Q: How can a nanobody grip a helical surface where greasy isoleucines lie among charged side chains? It has to cover the hydrocarbon without leaving charges buried and unpaired. The target is a DUF493 domain-containing protein from Oceanispirochaeta.

Target sequence: MKKNKIAYPCTWSFRAIGINKEDMIRDIKIIMASRKYELKDANKKGKYLSLNLSLWVHSEIERNGIFNTIKSCDSVTVVL

Starting nanobody: QVQLQESGGGLVQPGGSLRLSCAASGSTSSIRVMGWYRQAPGKQRELVAAIFRRGYKVYADSVKGRFTISRDNAKNTVYLQMNSLKPEDTAVYYCTAYVLGSIDPYWGQGTQVTVSS

Computed backbone of the complex, before any changes:
Amino acid sequence: MKKNKIAYPCTWSFRAIGINKEDMIRDIKIIMASRKYELKDANKKGKYLSLNLSLWVHSEIERNGIFNTIKSCDSVTVVL
Amino acid sequence: QVQLQESGGGLVQPGGSLRLSCAASGSTSSIRVMGWYRQAPGKQRELVAAIFRRGYKVYADSVKGRFTISRDNAKNTVYLQMNSLKPEDTAVYYCTAYVLGSIDPYWGQGTQVTVSS
């Protein structure tokens, strides 16, 4: 059985899915505060669209914290 | 249209406390995020704290553990409780409100906070 161990720090990507692009961009900017990040358009399916958020993360705790923060945005339906 | 009225700024000694208030009026049902930014002389405007409609709160690292944002939904008012104030907290504090579908917020006129001995 092969273990997949993530070496930190590293660049990690999240996918935020929602209905309104501008609302998601705004909310992501707010929750990132002073953190540097990259945000790119991704797929659109029906009324849903996704944004790929990439940033440098220093630990699994930080990665999971950012995941939960994205999940808490009013504009985000799903985060992967 | 949203109008924002700040209050509660002033002069305080290091280690002191202040509570800022921001009352929103107008088309307040469209507000999704309220928050506070600050700008010190010669520096860029920076986020201090924000509160989402669902109650999630965001803080700048420099104020975590010292500042608390809260919201009174019945009054459409947000508060910033600022404890353990330091000289580096000196700035004009601006209330913000983000509405549905907009990247840019509405801004209050700002209230001066000065932390000096």

A: Every structure and binding verdict here is computed, and none has been checked by experiment. Numbering runs sequentially along each chain, without an antibody scheme. Each mutant is compared with the parent sequence, meaning the best design so far.

Q: Binder Val33 touches target Ile30, Gly101's backbone hydrogen-bonds to target Asp23, and Ile103 rests on target Glu22. Is V33D+G101Q+I103Y likely to hurt the interaction?

A: Yes, severely, with no reliable complex predicted. A charge beside Ile30 may be costly, but the three changes can't be separated.

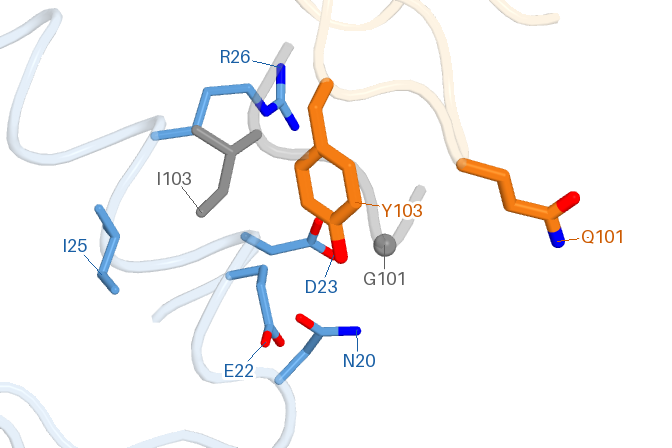
I103Y and G101Q near target Glu22, Asp23 and Arg26, with old side chains gray, new ones orange and target residues blue. Here and below, any dashes link polar atoms that lie close in one sampled model; only those that persist from model to model count as bonds in the text.

Q: Is I103T alone, at that CDR3 contact with target Glu22, harmful or helpful?

A: Very harmful, apparently: the prediction finds no dependable pose. Threonine is smaller and more polar, so this spot probably needs hydrocarbon against the glutamate's stem.

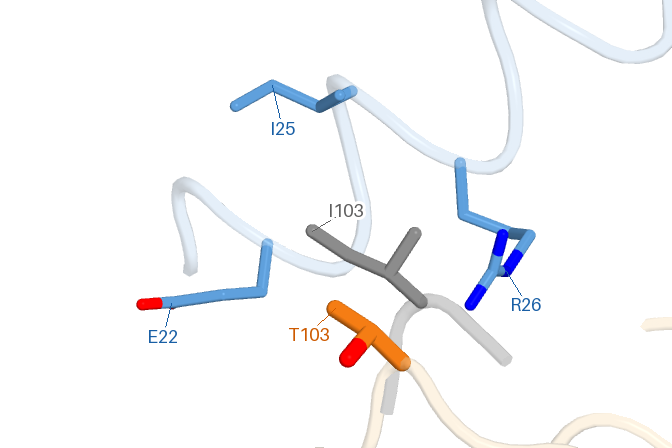
I103T beside target Glu22, Ile25 and Arg26.

Q: Arg32 in CDR1 only grazes target Arg26 and Asp74. Can I order R32F without losing binding?

A: No, predicted binding drops sharply and the pose becomes uncertain. Such faint contacts don't explain the loss.

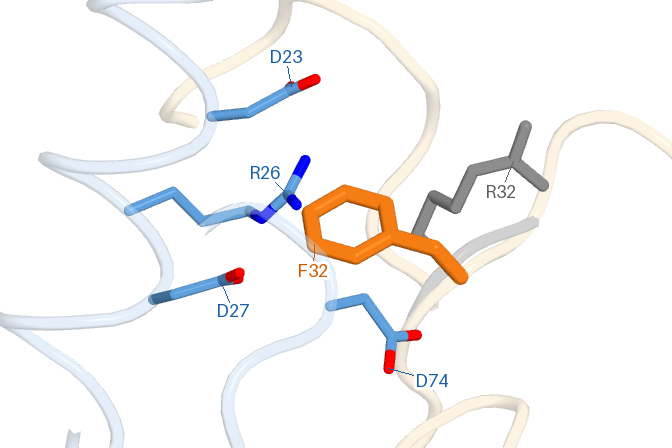
R32F laid onto the parent's pose, near target Arg26 and Asp74.

Q: Arg53's backbone bonds to target Asp74, Tyr56 bonds to target Thr69 and touches Ser72, and Tyr98 lies against target Arg26 and Ile30. Does R53Y+Y56H+Y98Q bind better or worse?

A: Much worse, in a prediction with no trustworthy pose. Losing both tyrosines may remove useful packing surface, though no change is isolated.

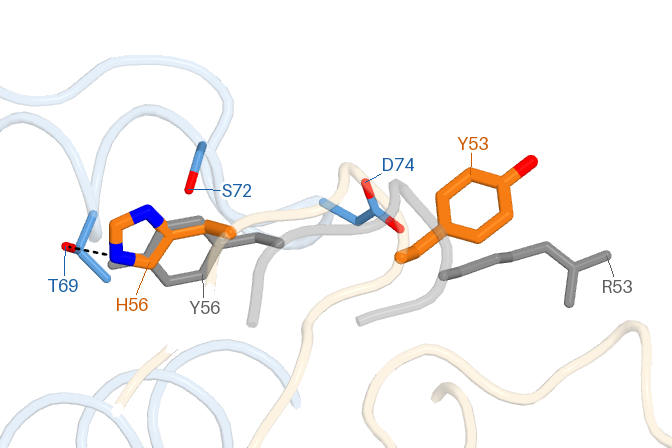
Y56H and R53Y near target Thr69, Ser72 and Asp74.

Q: Arg54 makes a salt bridge with target Asp74 and a hydrogen bond to the target's Cys73 backbone. Tyr98 covers target Arg26 and Ile30, while Leu100 brushes target Asp23 and Arg26. Should we expect R54I+Y98H+L100Y to improve the binder?

A: No, expect a steep decline, with no convincing complex. Isoleucine's side chain can make neither of arginine's polar contacts, which may contribute.

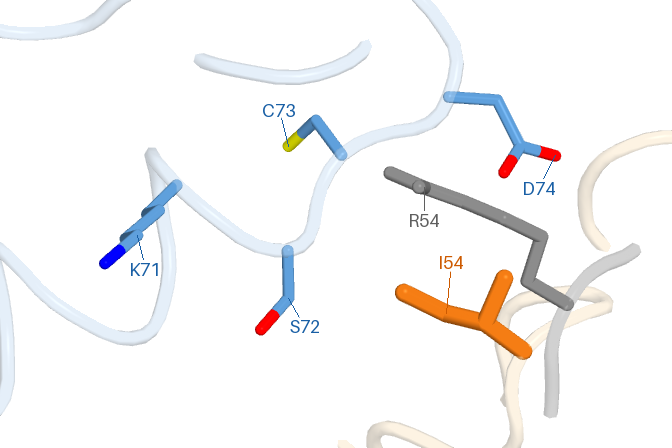
R54I near target Cys73 and Asp74.

Q: Phe52 spans target Asp27, Ile30, Ile31, Cys73 and Asp74. Would F52N+R53M+I103N, which also alters the binder residues meeting target Asp74 and Glu22, hurt the interaction?

A: Yes, it likely hurts badly, and the binder has no clear placement. Two hydrophobic contacts turn polar at once, a plausible cause.

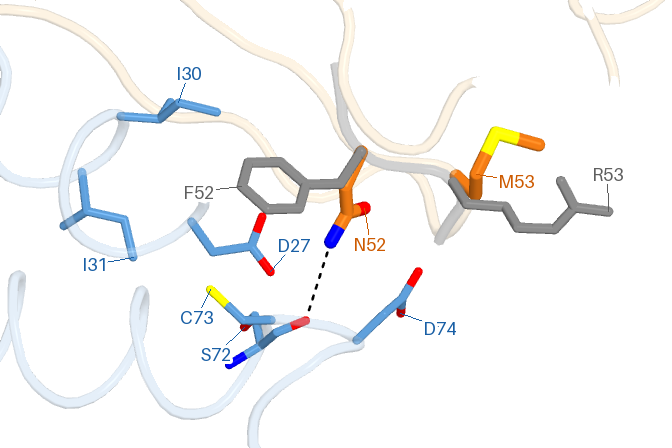
F52N and R53M near target Asp27, Ile30, Ile31 and Asp74.

Q: Is F52P, replacing only that central ring, harmful or helpful?

A: Harmful, the prediction suggests. Pro52 keeps no stable contact, the pose shifts, and the hydrogen bonds from binder Arg53 and Tyr56 disappear. The ring probably holds CDR2 in register.

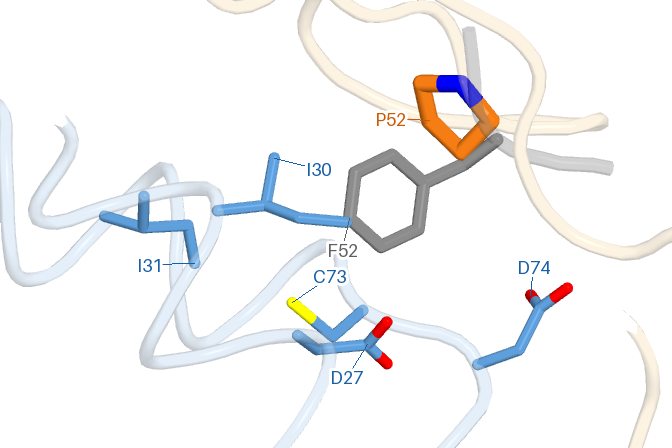
F52P facing target Asp27, Ile30, Ile31, Cys73 and Asp74.

Q: Val99's backbone hydrogen-bonds to target Arg26. Can I order V99L without worry?

A: No, binding likely drops. That bond survives, but binder Phe52 and Arg53 lose their contacts with target Asp74. The contacts don't reveal how a CDR3 change reaches CDR2.

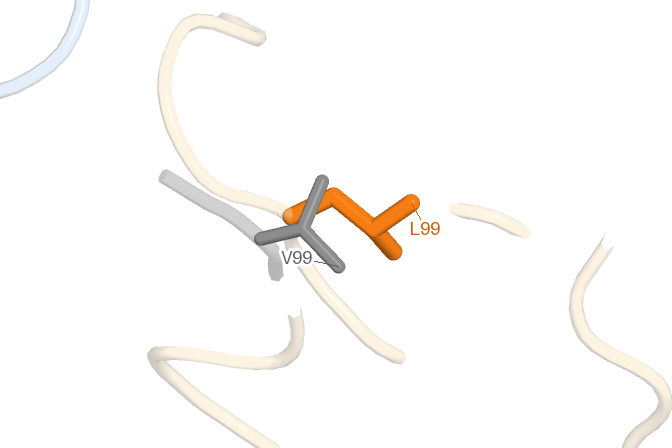
V99L, with no target residue close enough to be drawn.

Q: Arg54 pairs with target Asp74 and bonds to the Cys73 backbone. Is R54Q a better or worse binder?

A: Far worse, as computed, with no settled pose. Glutamine gives up the salt bridge and perhaps has the wrong reach to replace it with a hydrogen bond.

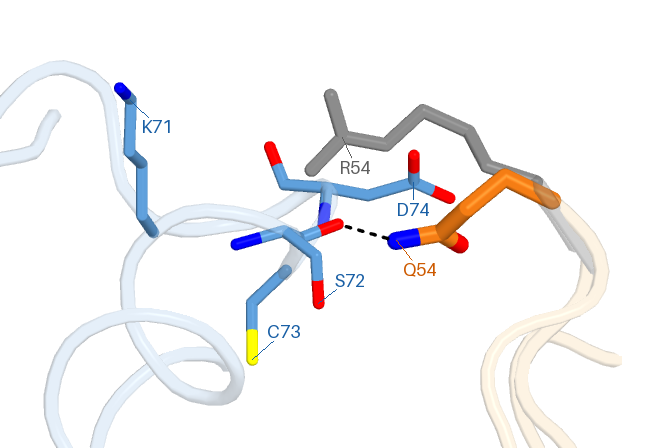
R54Q near target Cys73 and Asp74.

Q: Val58 sits against target Ile31. If we introduce V58P, should we expect improvement?

A: Yes, improvement is expected, and this becomes the parent sequence. Yet Pro58 only skims target Ile30, and binder Phe52 loses target Ile31, so the contacts don't account for the gain.

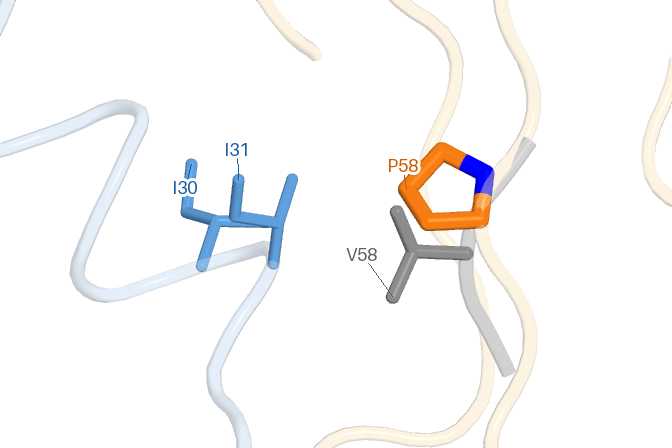
V58P near target Ile30 and Ile31.

Q: Phe52 now touches target Asp27, Ile30, Cys73 and Asp74, Tyr56 touches target Thr69 and Ser72, and Gly101 bonds to target Asp23. Is F52L+Y56F+G101R likely to hurt?

A: Yes, a large loss is predicted. Leu52 reaches only Cys73, and binder Arg53 loses its bond to Asp74. Phe56 adds target Ile31, binder Arg54 gains contacts with Cys73, and Arg101 keeps the backbone bond, but these seemingly can't replace the ring at 52.

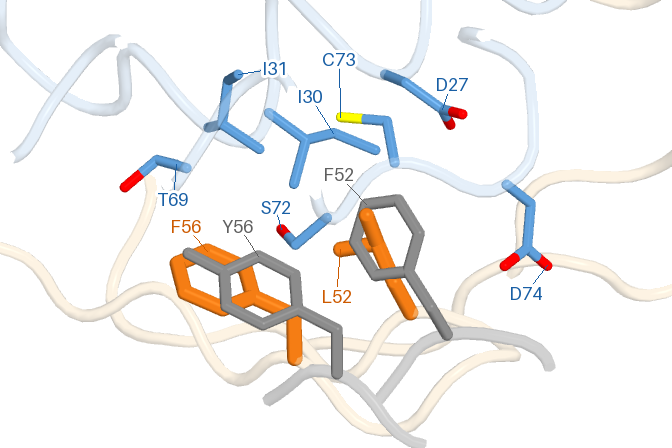
F52L and Y56F near target Asp27, Ile30, Ile31, Thr69 and Cys73.

Q: Arg32, Pro58 and Leu100 all touch the target only lightly, around its Asp23, Arg26, Ile30 and Asp74. Is R32L+P58F+L100G harmful or helpful?

A: Helpful, by prediction, and all three changes enter the parent sequence. Phe58 settles onto target Ile30, Ile31 and Thr69, while Leu32 and Gly100 stay marginal and binder Val99 loses its bond to Arg26. Covering those isoleucines is a likely benefit, though it isn't tested separately.

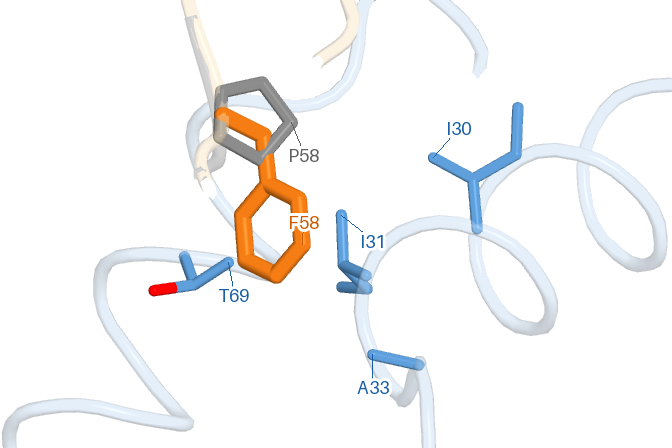
P58F near target Ile30, Ile31 and Thr69.

Q: Here Phe52 rests on target Asp27, Cys73 and Asp74. Can I safely order F52Y?

A: No, binding is expected to fall steeply, without a credible pose. The extra hydroxyl may have no room in this spot.

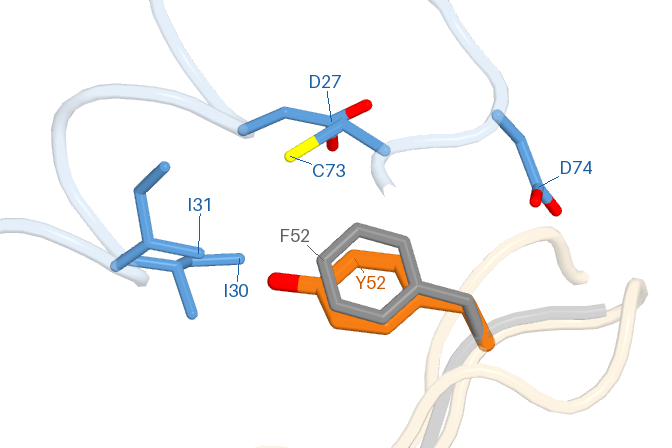
F52Y laid onto the parent's pose, near target Asp27, Cys73 and Asp74.

Q: Arg53's backbone holds target Asp74, and Ile103 now touches target Glu22 and Ile25. Does R53E+I103M bind better or worse?

A: Much worse, with no reliable placement predicted. Glutamate could repel Asp74, or flexible methionine could fit less snugly than isoleucine.

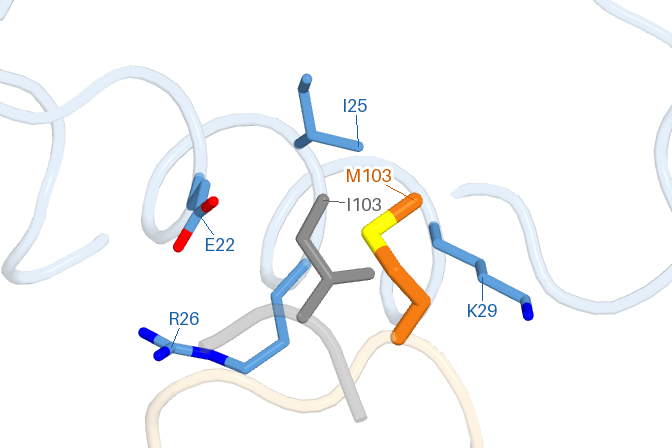
I103M near target Glu22 and Ile25.

Q: Phe58 covers target Ile30, Ile31 and Thr69, and Ile103 covers target Glu22 and Ile25. Should we expect F58V+I103L to improve things?

A: No, expect a large decline. Val58 loses Thr69, while Leu103 keeps both partners. Binder Phe52 regains Ile30 and Ile31, and binder Arg54 trades its backbone bond to Asp74 for a bond to the target's Ser72 backbone. The smaller residue at 58 may let CDR2 slip, although leucine could also contribute.

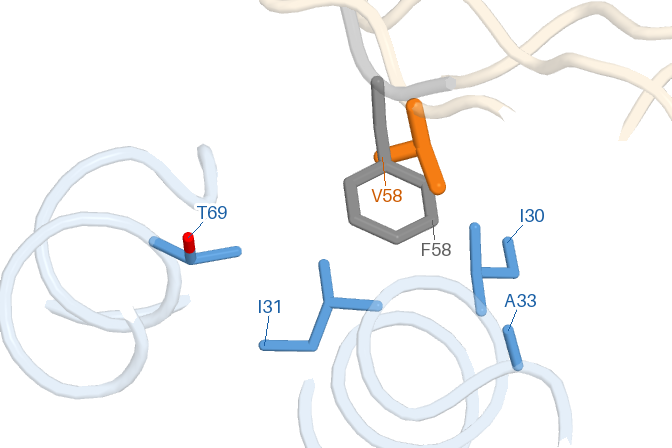
F58V near target Ile30, Ile31 and Thr69.

Q: Leu32 grazes target Asp23, Arg26 and Asp74. Arg54 now leans on Asp74 and bonds to it through the binder backbone, with no salt bridge. Would L32R+R54S hurt the interaction?

A: No, it should actually help, and it becomes the parent sequence. Ser54 keeps the backbone bond and adds a second hydrogen bond to Asp74. Arg32 stays peripheral, and binder Val99 recovers its bond to Arg26. A short hydroxyl may suit the aspartate where glutamine did not, but the parent differs and either change could be responsible.

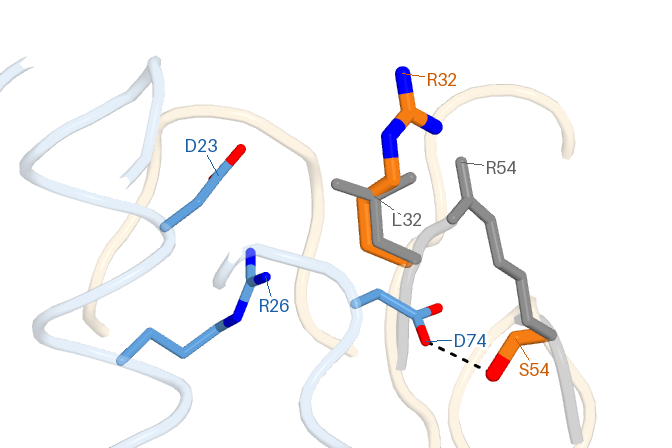
R54S and L32R near target Asp23, Arg26 and Asp74.

Q: Tyr56 touches target Ser72, Phe58 lies on target Ile30, Ile31 and Thr69, and Ile103 on target Glu22 and Ile25. Is Y56W+F58P+I103E harmful or helpful?

A: Strongly harmful, apparently, as no dependable complex is predicted. Proline at 58 helps in an earlier parent, but here it displaces a well-packed ring, and Glu103 may also repel Glu22.

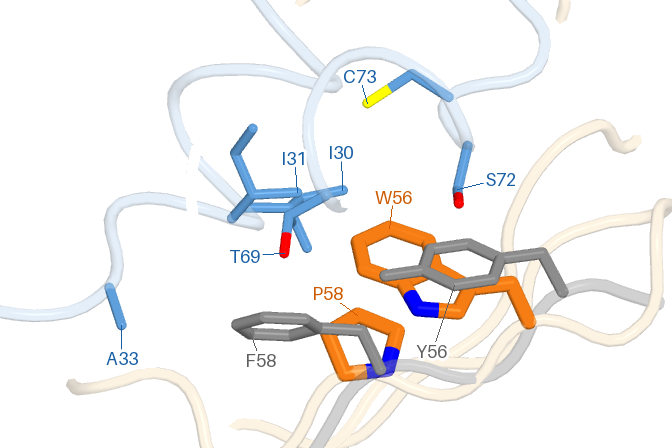
Y56W and F58P near target Ile30, Ile31, Thr69 and Ser72.

Q: Tyr98 lies across target Arg26 and Ile30, and Asp104 just reaches target Lys29. Can I order Y98D+D104W without losing binding?

A: No, binding likely drops a long way, and the pose is unresolved. Aspartate might attract Arg26 but cannot cover Ile30, and tryptophan's share is unknown.

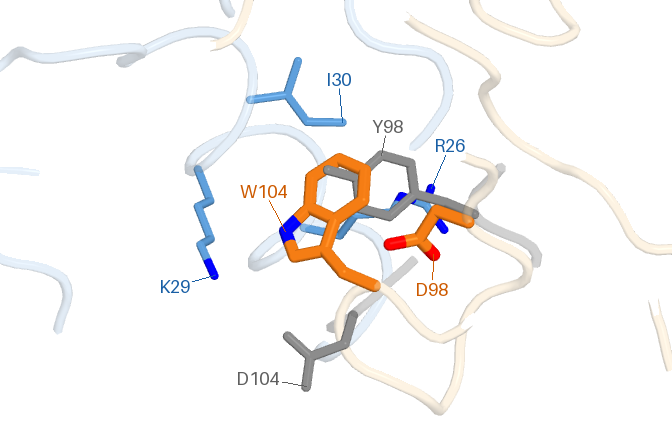
Y98D and D104W laid onto the parent's pose, near target Arg26, Lys29 and Ile30.

Q: Which design comes out best?

A: The one carrying R54S+V58F+L100G, with Arg32 restored. Its modelled interface is confident and far better than the starting one.

Final nanobody: QVQLQESGGGLVQPGGSLRLSCAASGSTSSIRVMGWYRQAPGKQRELVAAIFRSGYKFYADSVKGRFTISRDNAKNTVYLQMNSLKPEDTAVYYCTAYVGGSIDPYWGQGTQVTVSS

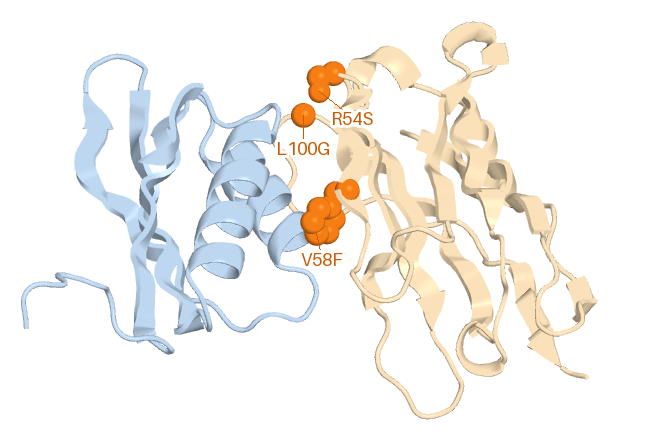
The final complex, with the target pale blue, the binder pale orange and side chains that differ from the start as orange spheres.

Q: What does this target want from a binder?

A: The predictions favor hydrophobic cover for target Ile30, supplied by binder Val33, Leu47, Phe58 and Tyr98, with Phe58 also reaching target Ile31 and Thr69. They favor phenylalanine at binder position 52, against target Asp27, Cys73 and Asp74, and isoleucine at 103, against target Glu22 and Ile25.

Around that packing, they favor hydrogen bonds: binder Ser54 and the Arg53 backbone to target Asp74, and the backbones of binder Val99 and Gly101 to target Arg26 and Asp23. The best design needs no salt bridge.

They disfavor proline or even tyrosine at 52, threonine at 103, glutamine at 54, leucine at 99 and phenylalanine at 32. Replacing Tyr98 or adding acidic residues at the interface also looks unwise, though those changes appear only in combinations.